# Design review: a minibinder for a Halobacteriaceae antibiotic biosynthesis monooxygenase

Target sequence: MIVVQNRFEIAPGYEEAFVERFSERRGEVESQPGFHHFQLLSPATEDTETFVSMSYWDSLSAYQAWTESEAFERAHDRDAPREMFESHPTLEIHEVELEAGRFTTDA

Starting binder: MKTIEEYEKALLKLLRSLDPKDPESRKKIKAFGIDFARFAFKNGYSYADINQVERNVGRMLGDDYGKYYNLLQYFNIYAHIALYELRHQ

Predicted structure:
């Protein structure tokens, strides 16, 4: 299982608008083959400055198929407001080596 | 091309030649990303260098940044995946 992370530096005053962009797109990704889970993380402490999108996939191949799909294109069809981003996001891809606990919906 | 700076200039030029709403634009960006990944693999560059190219070109776009944001993201995604595949053949 792999995790695709995008780390965002969001300008003050754009936080709610930024979160809303992901809310409108979640329906497209949830139906993709090999998709497991998605989280959007907001800063929780005063010295935490970034938002992070976390998507979980069976494999890098599954993620790649999503990025090449028409569903992905529809999810990314709008121009990004320049003033929303203080810098361009950083992409990191990790393999899940250890997994423990549960997400909020798995009791 | 022989340097990251030459690739950054080439990517900027490519982006400005493309219509972001044309589906063929993603194909051209994918091909560029794969080409950069081969260059990075041959020369010992990392995923962090791909992210740095993306940030530098994003800065160079200036007022065009919002227009090309998604295509620039596609470059980063395709370069990352291609570099991973090269390293794990």
């Amino acid at each position: 299982m792999i995790v695709v992370q995008n780390r965002f530096e969001i300008a003050p005053g754009y936080e709610e608008a930024f979160v809303e962009r992901f809310s409108e797109r979640r329906g497209e990704v949830e139906s993709q083959p090999g998709f497991h889970h998605f989280q959007l993380l907001s800063p929780a402490t005063e010295d935490t400055e970034t938002f992070v999108s976390m998507s979980y996939w069976d494999s890098l191949s599954a993620y790649q198929a999503w990025t090449e799909s028409e569903a992905f294109e529809r999810a990314h069809d709008r121009d990004a407001p320049r003033e929303m981003f203080e810098s361009h996001p950083t992409l990191e891809i990790h393999e899940v080596e250890l997994e423990a606990g549960r997400f909020t919906t798995d009791a | 091309m022989k340097t990251i700076e030459e690739y950054e200039k080439a990517l900027l030029k490519l982006l400005r030649s493309l219509d972001p709403k044309d589906p063929e634009s993603r194909k051209k960006i994918k091909a560029f990303g794969i080409d950069f990944a081969r260059f990075a693999f041959k020369n010992g560059y990392s995923y962090a260098d791909i992210n740095q190219v993306e940030r530098n070109v994003g800065r160079m776009l200036g007022d065009d940044y919002g227009k090309y944001y998604n295509l620039l993201q596609y470059f980063n995604i395709y370069a990352h995946i291609a570099l991973y595949e090269l390293r794990h053949q």

The target is an antibiotic biosynthesis monooxygenase from Halobacteriaceae, or possibly one domain of it. Its site comprises a helical face from Leu60 to Glu73, a loop running through His76, Ala80, Phe85 and His88, and a strand bearing Thr90 and Leu91. The 89-residue binder lays its fourth helix across these surfaces. Its third helix meets the target's His88 and the strand, while its second offers basic side chains to the target's Glu68 and Glu73.

All structures and binding changes described here are computed predictions, not experimental observations. Each mutant is compared with its parent, the best design up to that point.

## The His88 region and the acidic rim

The first mutant combines Arg55 to Lys in helix 3 with Tyr69 to Phe in helix 4, and is predicted to strengthen binding. Lys55 keeps the arginine's hydrogen bond to target Thr90 and adds one to the backbone of His88. Phe69 lies against the target's Ala80, Phe85, His88 and Pro89, just as the tyrosine does. The added bond may help, as may removing a hydroxyl from a largely nonpolar patch, but the two effects cannot be separated. Both mutations carry forward.

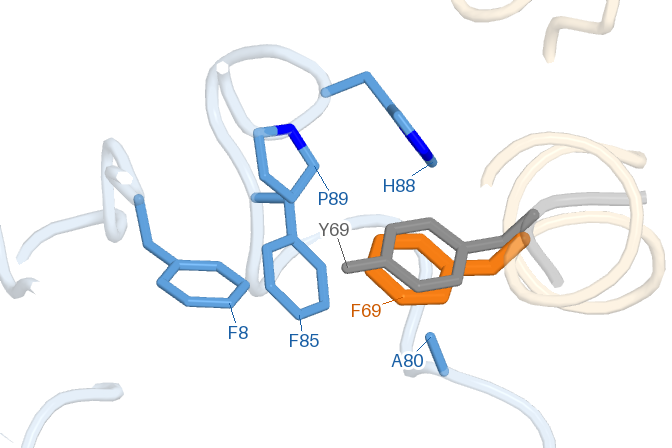
Tyr69 to Phe, with the old side chain in gray, the new one in orange, and target Phe8, Ala80, Phe85, His88 and Pro89 in blue. The close-ups each come from a single predicted structure, whose polar contacts are dashed; the description keeps to bonds found in a majority of the models.

Pro23 to Lys, in helix 2, leaves the prediction about level. The proline only grazes target Glu73, whereas the lysine forms a salt bridge with target Glu70, and binder Asn51 also gains contact with target Leu91. A charge pair at the rim may earn little because water competes for both partners. The parent keeps Pro23.

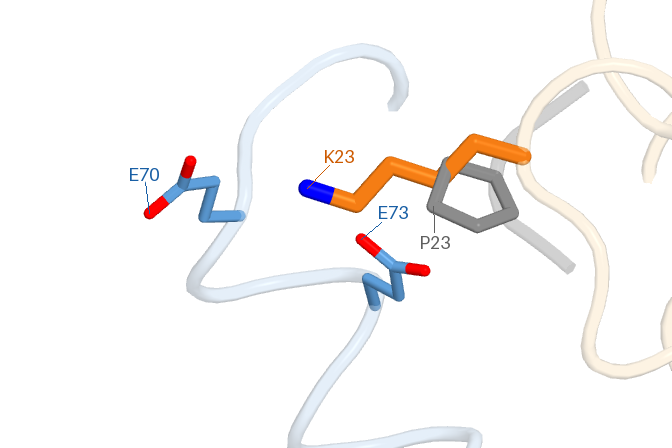
Pro23 to Lys beside target Glu70 and Glu73.

## The helical face, Arg82 and the strand

Ile77 to His, in helix 4, ranks worse. The isoleucine rests on the target's Tyr63 and Thr67. Histidine keeps those contacts, reaches Gln64 and hydrogen-bonds to Thr67, while binder Asn70 loses its bond to the backbone of target Arg78. Burying a polar ring here probably costs more than the new bond repays, and the mutation is dropped.

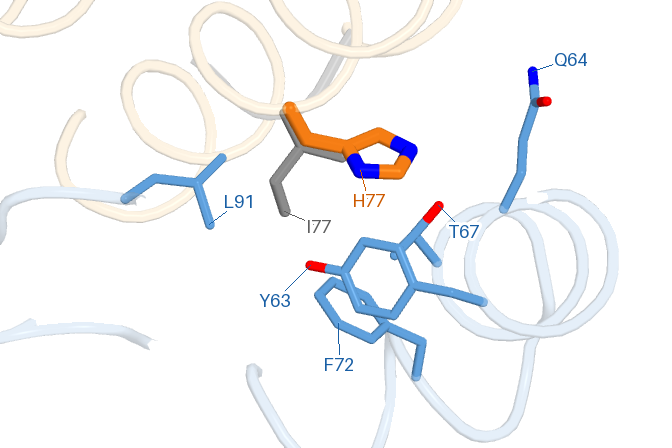
Ile77 to His among target Tyr63, Gln64, Thr67, Phe72 and Leu91.

Asp63 to Glu, in the binder loop before helix 4, makes no clear difference to predicted binding. The aspartate's salt bridge with target Arg82 dwindles to a marginal contact, and binder Ile77 loses its packing against target Tyr63. That the ranking holds suggests this salt bridge is not essential. Asp63 stays.

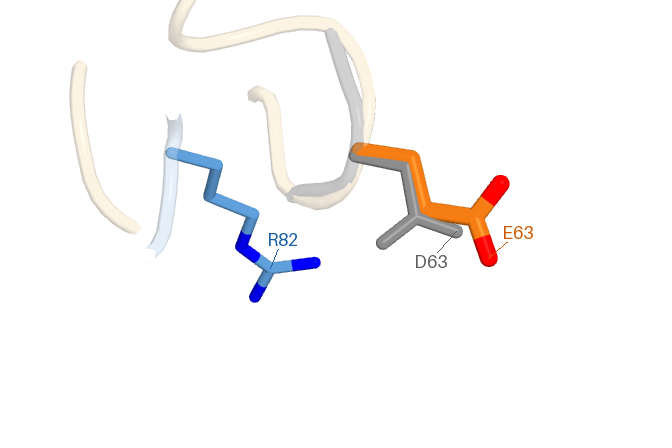
Asp63 to Glu next to target Arg82.

Ile77 to Trp comes out far behind in the prediction. The indole hydrogen-bonds to target Tyr63 and lies against Tyr63, Phe72 and Leu91, giving up the isoleucine's contact with Thr67. Elsewhere, hydrogen bonds disappear between the binder's Gly62 backbone and target Arg82, and between binder His80 and the target's Leu91 backbone. A plausible reading is that so large a ring disturbs the seating of the whole helix. The parent retains isoleucine.

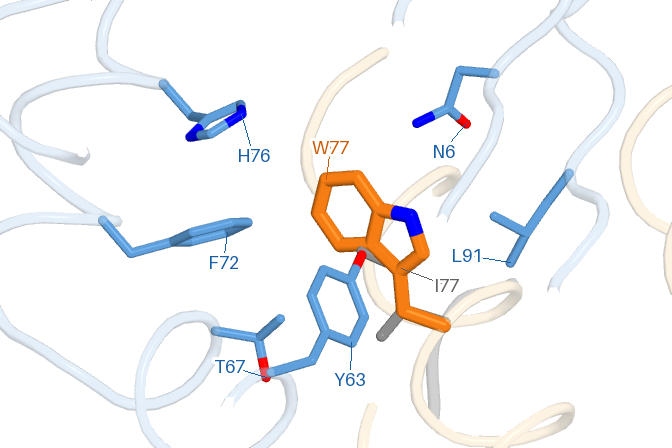
Ile77 to Trp with target Tyr63, Thr67, Phe72, His76 and Leu91.

His80 to Lys, further along helix 4, is expected to hurt. Both side chains hydrogen-bond to the backbone of target Leu91, but only the histidine also packs against that residue. Binder Asn51 loses its contact with target Thr90 and its bond to the Leu91 backbone, and binder Lys55 loses its bond to the target's His88 backbone. New bonds from binder Arg26 to the target's Ser69 backbone and from binder Gln73 to target Asn6 apparently do not compensate. The flat ring may help settle the binder against the strand, and His80 is kept.

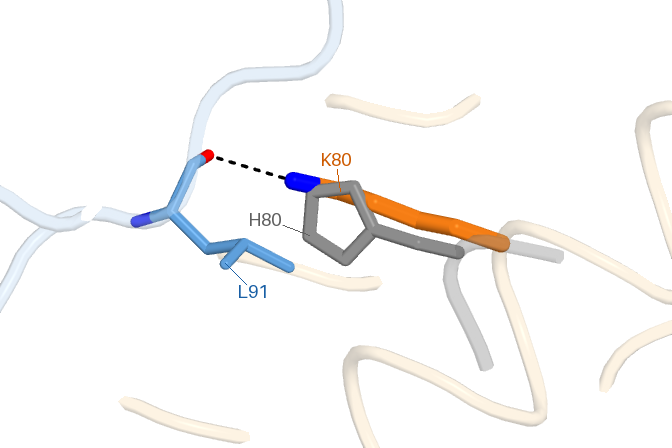
His80 to Lys at target Leu91.

## Along the loop from His76 to His88

Gln73 to Ser, in the middle of helix 4, comes out ahead in the prediction. The glutamine sits near the target's Asn6, His76 and His88 without engaging any of them firmly, whereas serine hydrogen-bonds to His88. A short side chain likely places its polar group at less cost in flexibility and space. This mutant becomes the parent.

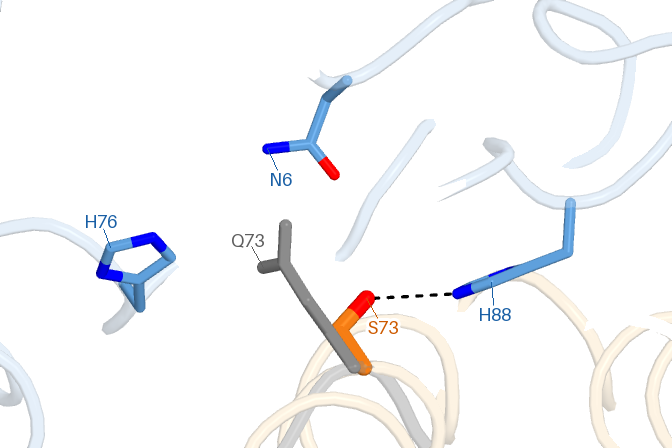
Gln73 to Ser with target Asn6, His76 and His88.

Pairing Gly66 to Asp with Asn70 to Tyr, both early in helix 4, is predicted to weaken binding. Asp66 preserves the glycine's backbone-to-backbone bond with target Ala80, presses against Ala80, Pro81 and Arg82, and bonds to the Arg82 backbone. It also brings a negative charge close to target Glu83. Tyr70 still touches target His76, but trades the asparagine's bonds to the His76 and Arg78 backbones for one to target Arg21. Binder Tyr78 also loses its bond to the target's Thr67 backbone. Charge repulsion or the lost bonds could be responsible, and this mutant alone cannot say which. Neither mutation is retained.

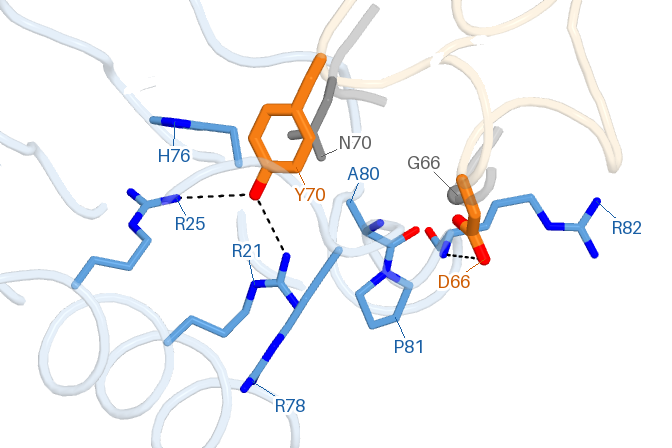
Gly66 to Asp and Asn70 to Tyr with target Arg21, His76, Arg78, Ala80, Pro81 and Arg82.

## Beside Thr67 and Gln64

With Tyr78 to Met in helix 4, the design is more likely to bind, by the model. The tyrosine hydrogen-bonds to the backbone of target Thr67, while methionine merely brushes Thr67 and Glu68. Binder Tyr74, a turn away, now takes over that backbone bond and also packs against Thr67. The benefit may therefore be indirect, with a slimmer, flexible neighbor letting Tyr74 sit better. Met78 carries forward.

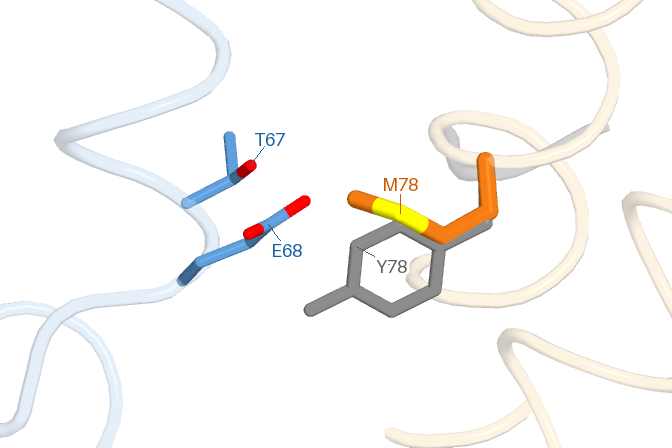
Tyr78 to Met near target Thr67 and Glu68.

Glu85 to Asp, near the end of helix 4, ranks about the same as the parent. Either acid makes only glancing contact with target Gln64, so shortening the side chain seems to leave little to gain or lose. The binder keeps Glu85.

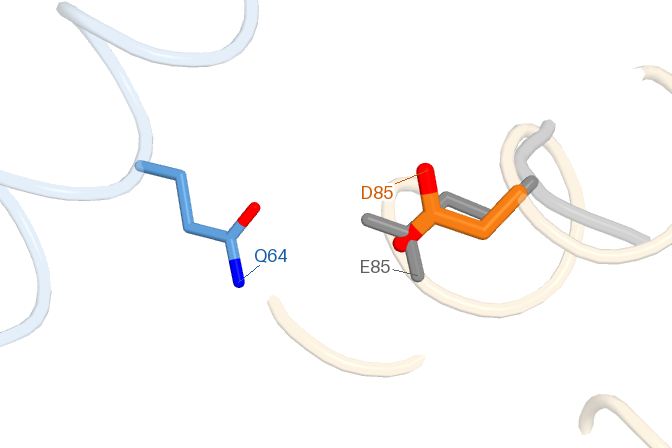
Glu85 to Asp near target Gln64.

## The loop backbone and the surroundings of His88

Asn70 to Ser is expected neither to help nor to hurt. Serine holds the hydrogen bond to the target's His76 backbone but gives up the one to Arg78, along with the packing against His76. Binder Tyr74 lets go of target Thr67 and Phe72, while binder Met78 gains contact with target Glu68. The contacts do not readily explain why these losses are tolerated. Asn70 remains.

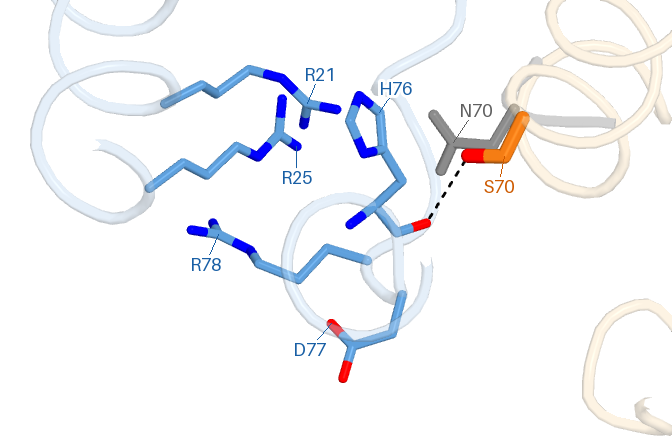
Asn70 to Ser with target Arg21, Arg25, His76, Asp77 and Arg78.

Glu54 to Ala, in helix 3, ranks better. The glutamate both touches and hydrogen-bonds to target His88, and alanine retains only the packing. Binder Lys55 now also lies against His88, while binder Asn76 loses contact with target Leu91. Since His88 has other polar partners in the binder's Tyr65 and Ser73, a partly buried carboxylate may cost more than its bond returns. Ala54 joins the parent.

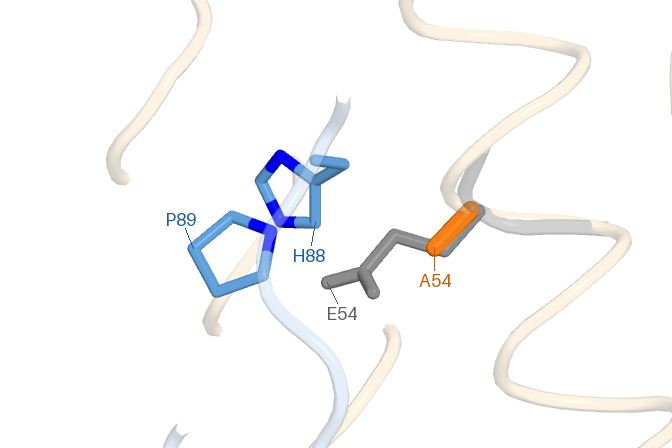
Glu54 to Ala beside target His88 and Pro89.

A mutant carrying Ala54 to Gln and, at the start of helix 4, Tyr65 to Asn is less likely to bind, by the model. Gln54 stays against target His88 and adds a bond to the Pro89 backbone. Asn65 still hydrogen-bonds to His88 but lacks the tyrosine's packing against the target's Phe85 and His88. Nearby, binder Lys55 loses its packing on His88, Ser73 loses its bond to it, and Phe69 no longer meets target Pro89. Removing the aromatic ring plausibly loosens this cluster, though the glutamine may share the blame. The parent keeps Ala54 and Tyr65.

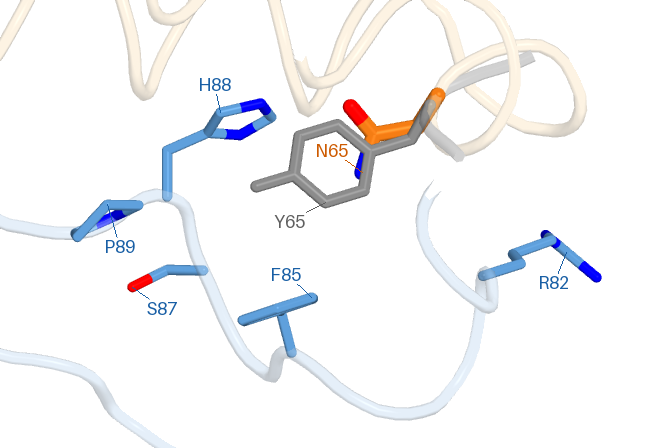
Tyr65 to Asn with target Arg82, Phe85, Ser87, His88 and Pro89.

Predicted binding is essentially unchanged by Asn70 to Gln. The longer amide keeps the contact with target His76 and the bond to the Arg78 backbone, but loses the bond to the His76 backbone. Taken with the serine mutant, this suggests that either backbone bond can be spared. The mutation is not adopted.

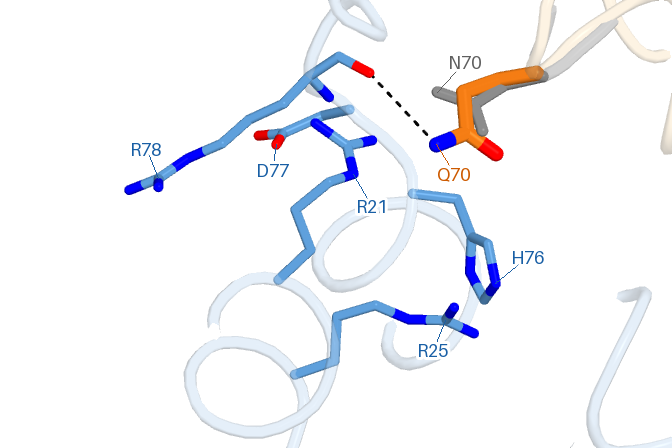
Asn70 to Gln with target Arg21, Arg25, His76, Asp77 and Arg78.

## From Phe72 across to the loop

Tyr74 to Arg, in helix 4, comes out even in the prediction. In the parent, the tyrosine rests against the target's Thr67 and Phe72. Arginine instead bonds to the Thr67 backbone and forms a salt bridge with target Glu73. Binder Arg26 also pairs with target Glu70, and binder Met78 meets target Glu68. Polar gains on this acidic surface appear to balance the lost aromatic packing, and Tyr74 stays.

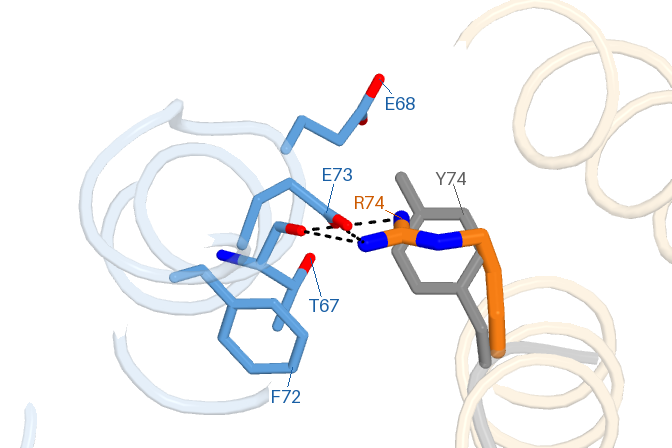
Tyr74 to Arg among target Thr67, Glu68, Phe72 and Glu73.

Phe69 to Leu ranks alongside the parent. Leucine covers the target's Ala80 and Phe85 but falls short of His88 and Pro89, while binder Asn76 regains contact with target Leu91. Nonpolar bulk may thus be enough here, without an aromatic ring. Phe69 is retained.

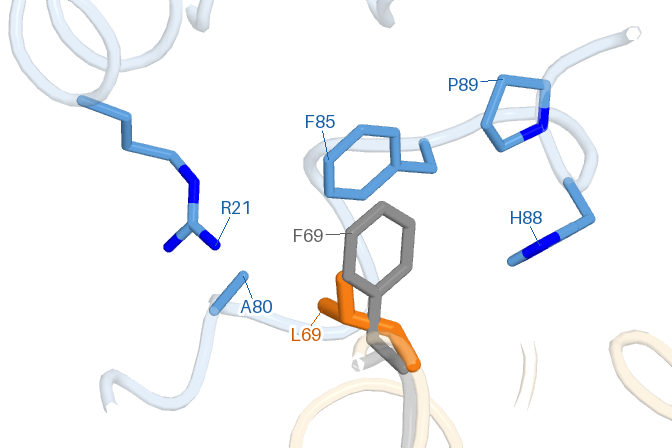
Phe69 to Leu with target Arg21, Ala80, Phe85, His88 and Pro89.

Asn70 to Tyr, made on its own, has no appreciable effect on predicted binding. The ring lies against the target's His76 and Arg78 and hydrogen-bonds to Arg21 in place of the asparagine's backbone bonds. Binder Tyr74 loses contact with target Phe72. This tolerance points to Gly66 to Asp as the likelier liability in the earlier pairing, although the parent has changed since then. Asn70 stays in place.

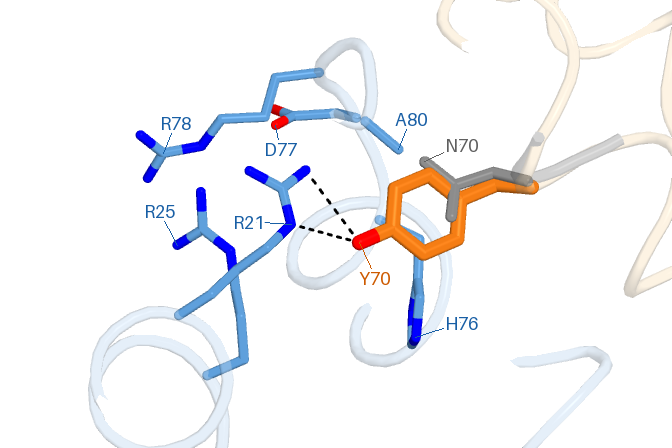
Asn70 to Tyr with target Arg21, Arg25, His76, Asp77, Arg78 and Ala80.

## The interface as a whole

The best design carries Glu54 to Ala, Arg55 to Lys, Tyr69 to Phe, Gln73 to Ser and Tyr78 to Met. It ranks far better than the starting binder, and its interface is predicted with confidence.

Final binder: MKTIEEYEKALLKLLRSLDPKDPESRKKIKAFGIDFARFAFKNGYSYADINQVAKNVGRMLGDDYGKYFNLLSYFNIMAHIALYELRHQ

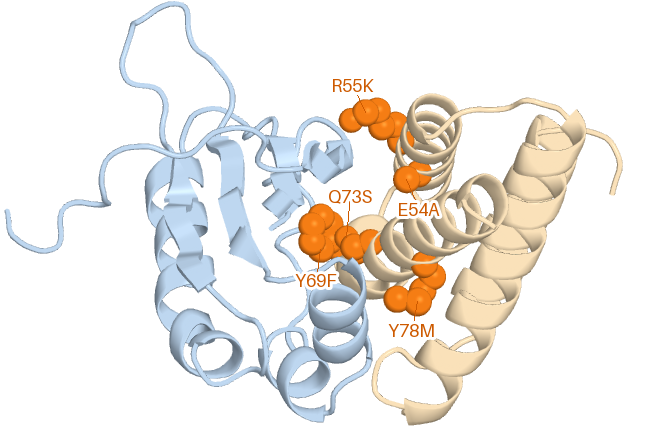
The final complex, with the target in pale blue, the binder in pale orange, and side chains that differ from the start as orange spheres.

The predictions favor a binder that surrounds target His88 with close packing and compact polar groups. On the binder, that means a small residue at 54, serine at 73, and a nonpolar side chain at 69, where Phe and Leu fare alike. Tyr65 and Lys55 complete this cluster, though each is tested only alongside another mutation. Against the target's helical face and strand, the model prefers a moderately sized aliphatic residue, Ile77, and the ring of His80, which both packs against and bonds to target Leu91. At binder position 78, methionine is preferred to tyrosine.

The predictions argue against a polar or bulky ring at 77 and lysine at 80. With less certainty, they also disfavor an acid in place of Gly66, near target Glu83, and the loss of the ring at 65. Binder positions 23, 63, 70, 74 and 85 tolerate the substitutions tried, and extra salt bridges at the rim bring no predicted gain. Overall, the model appears to reward side chains that fit without displacing their neighbors more than those that simply add contacts.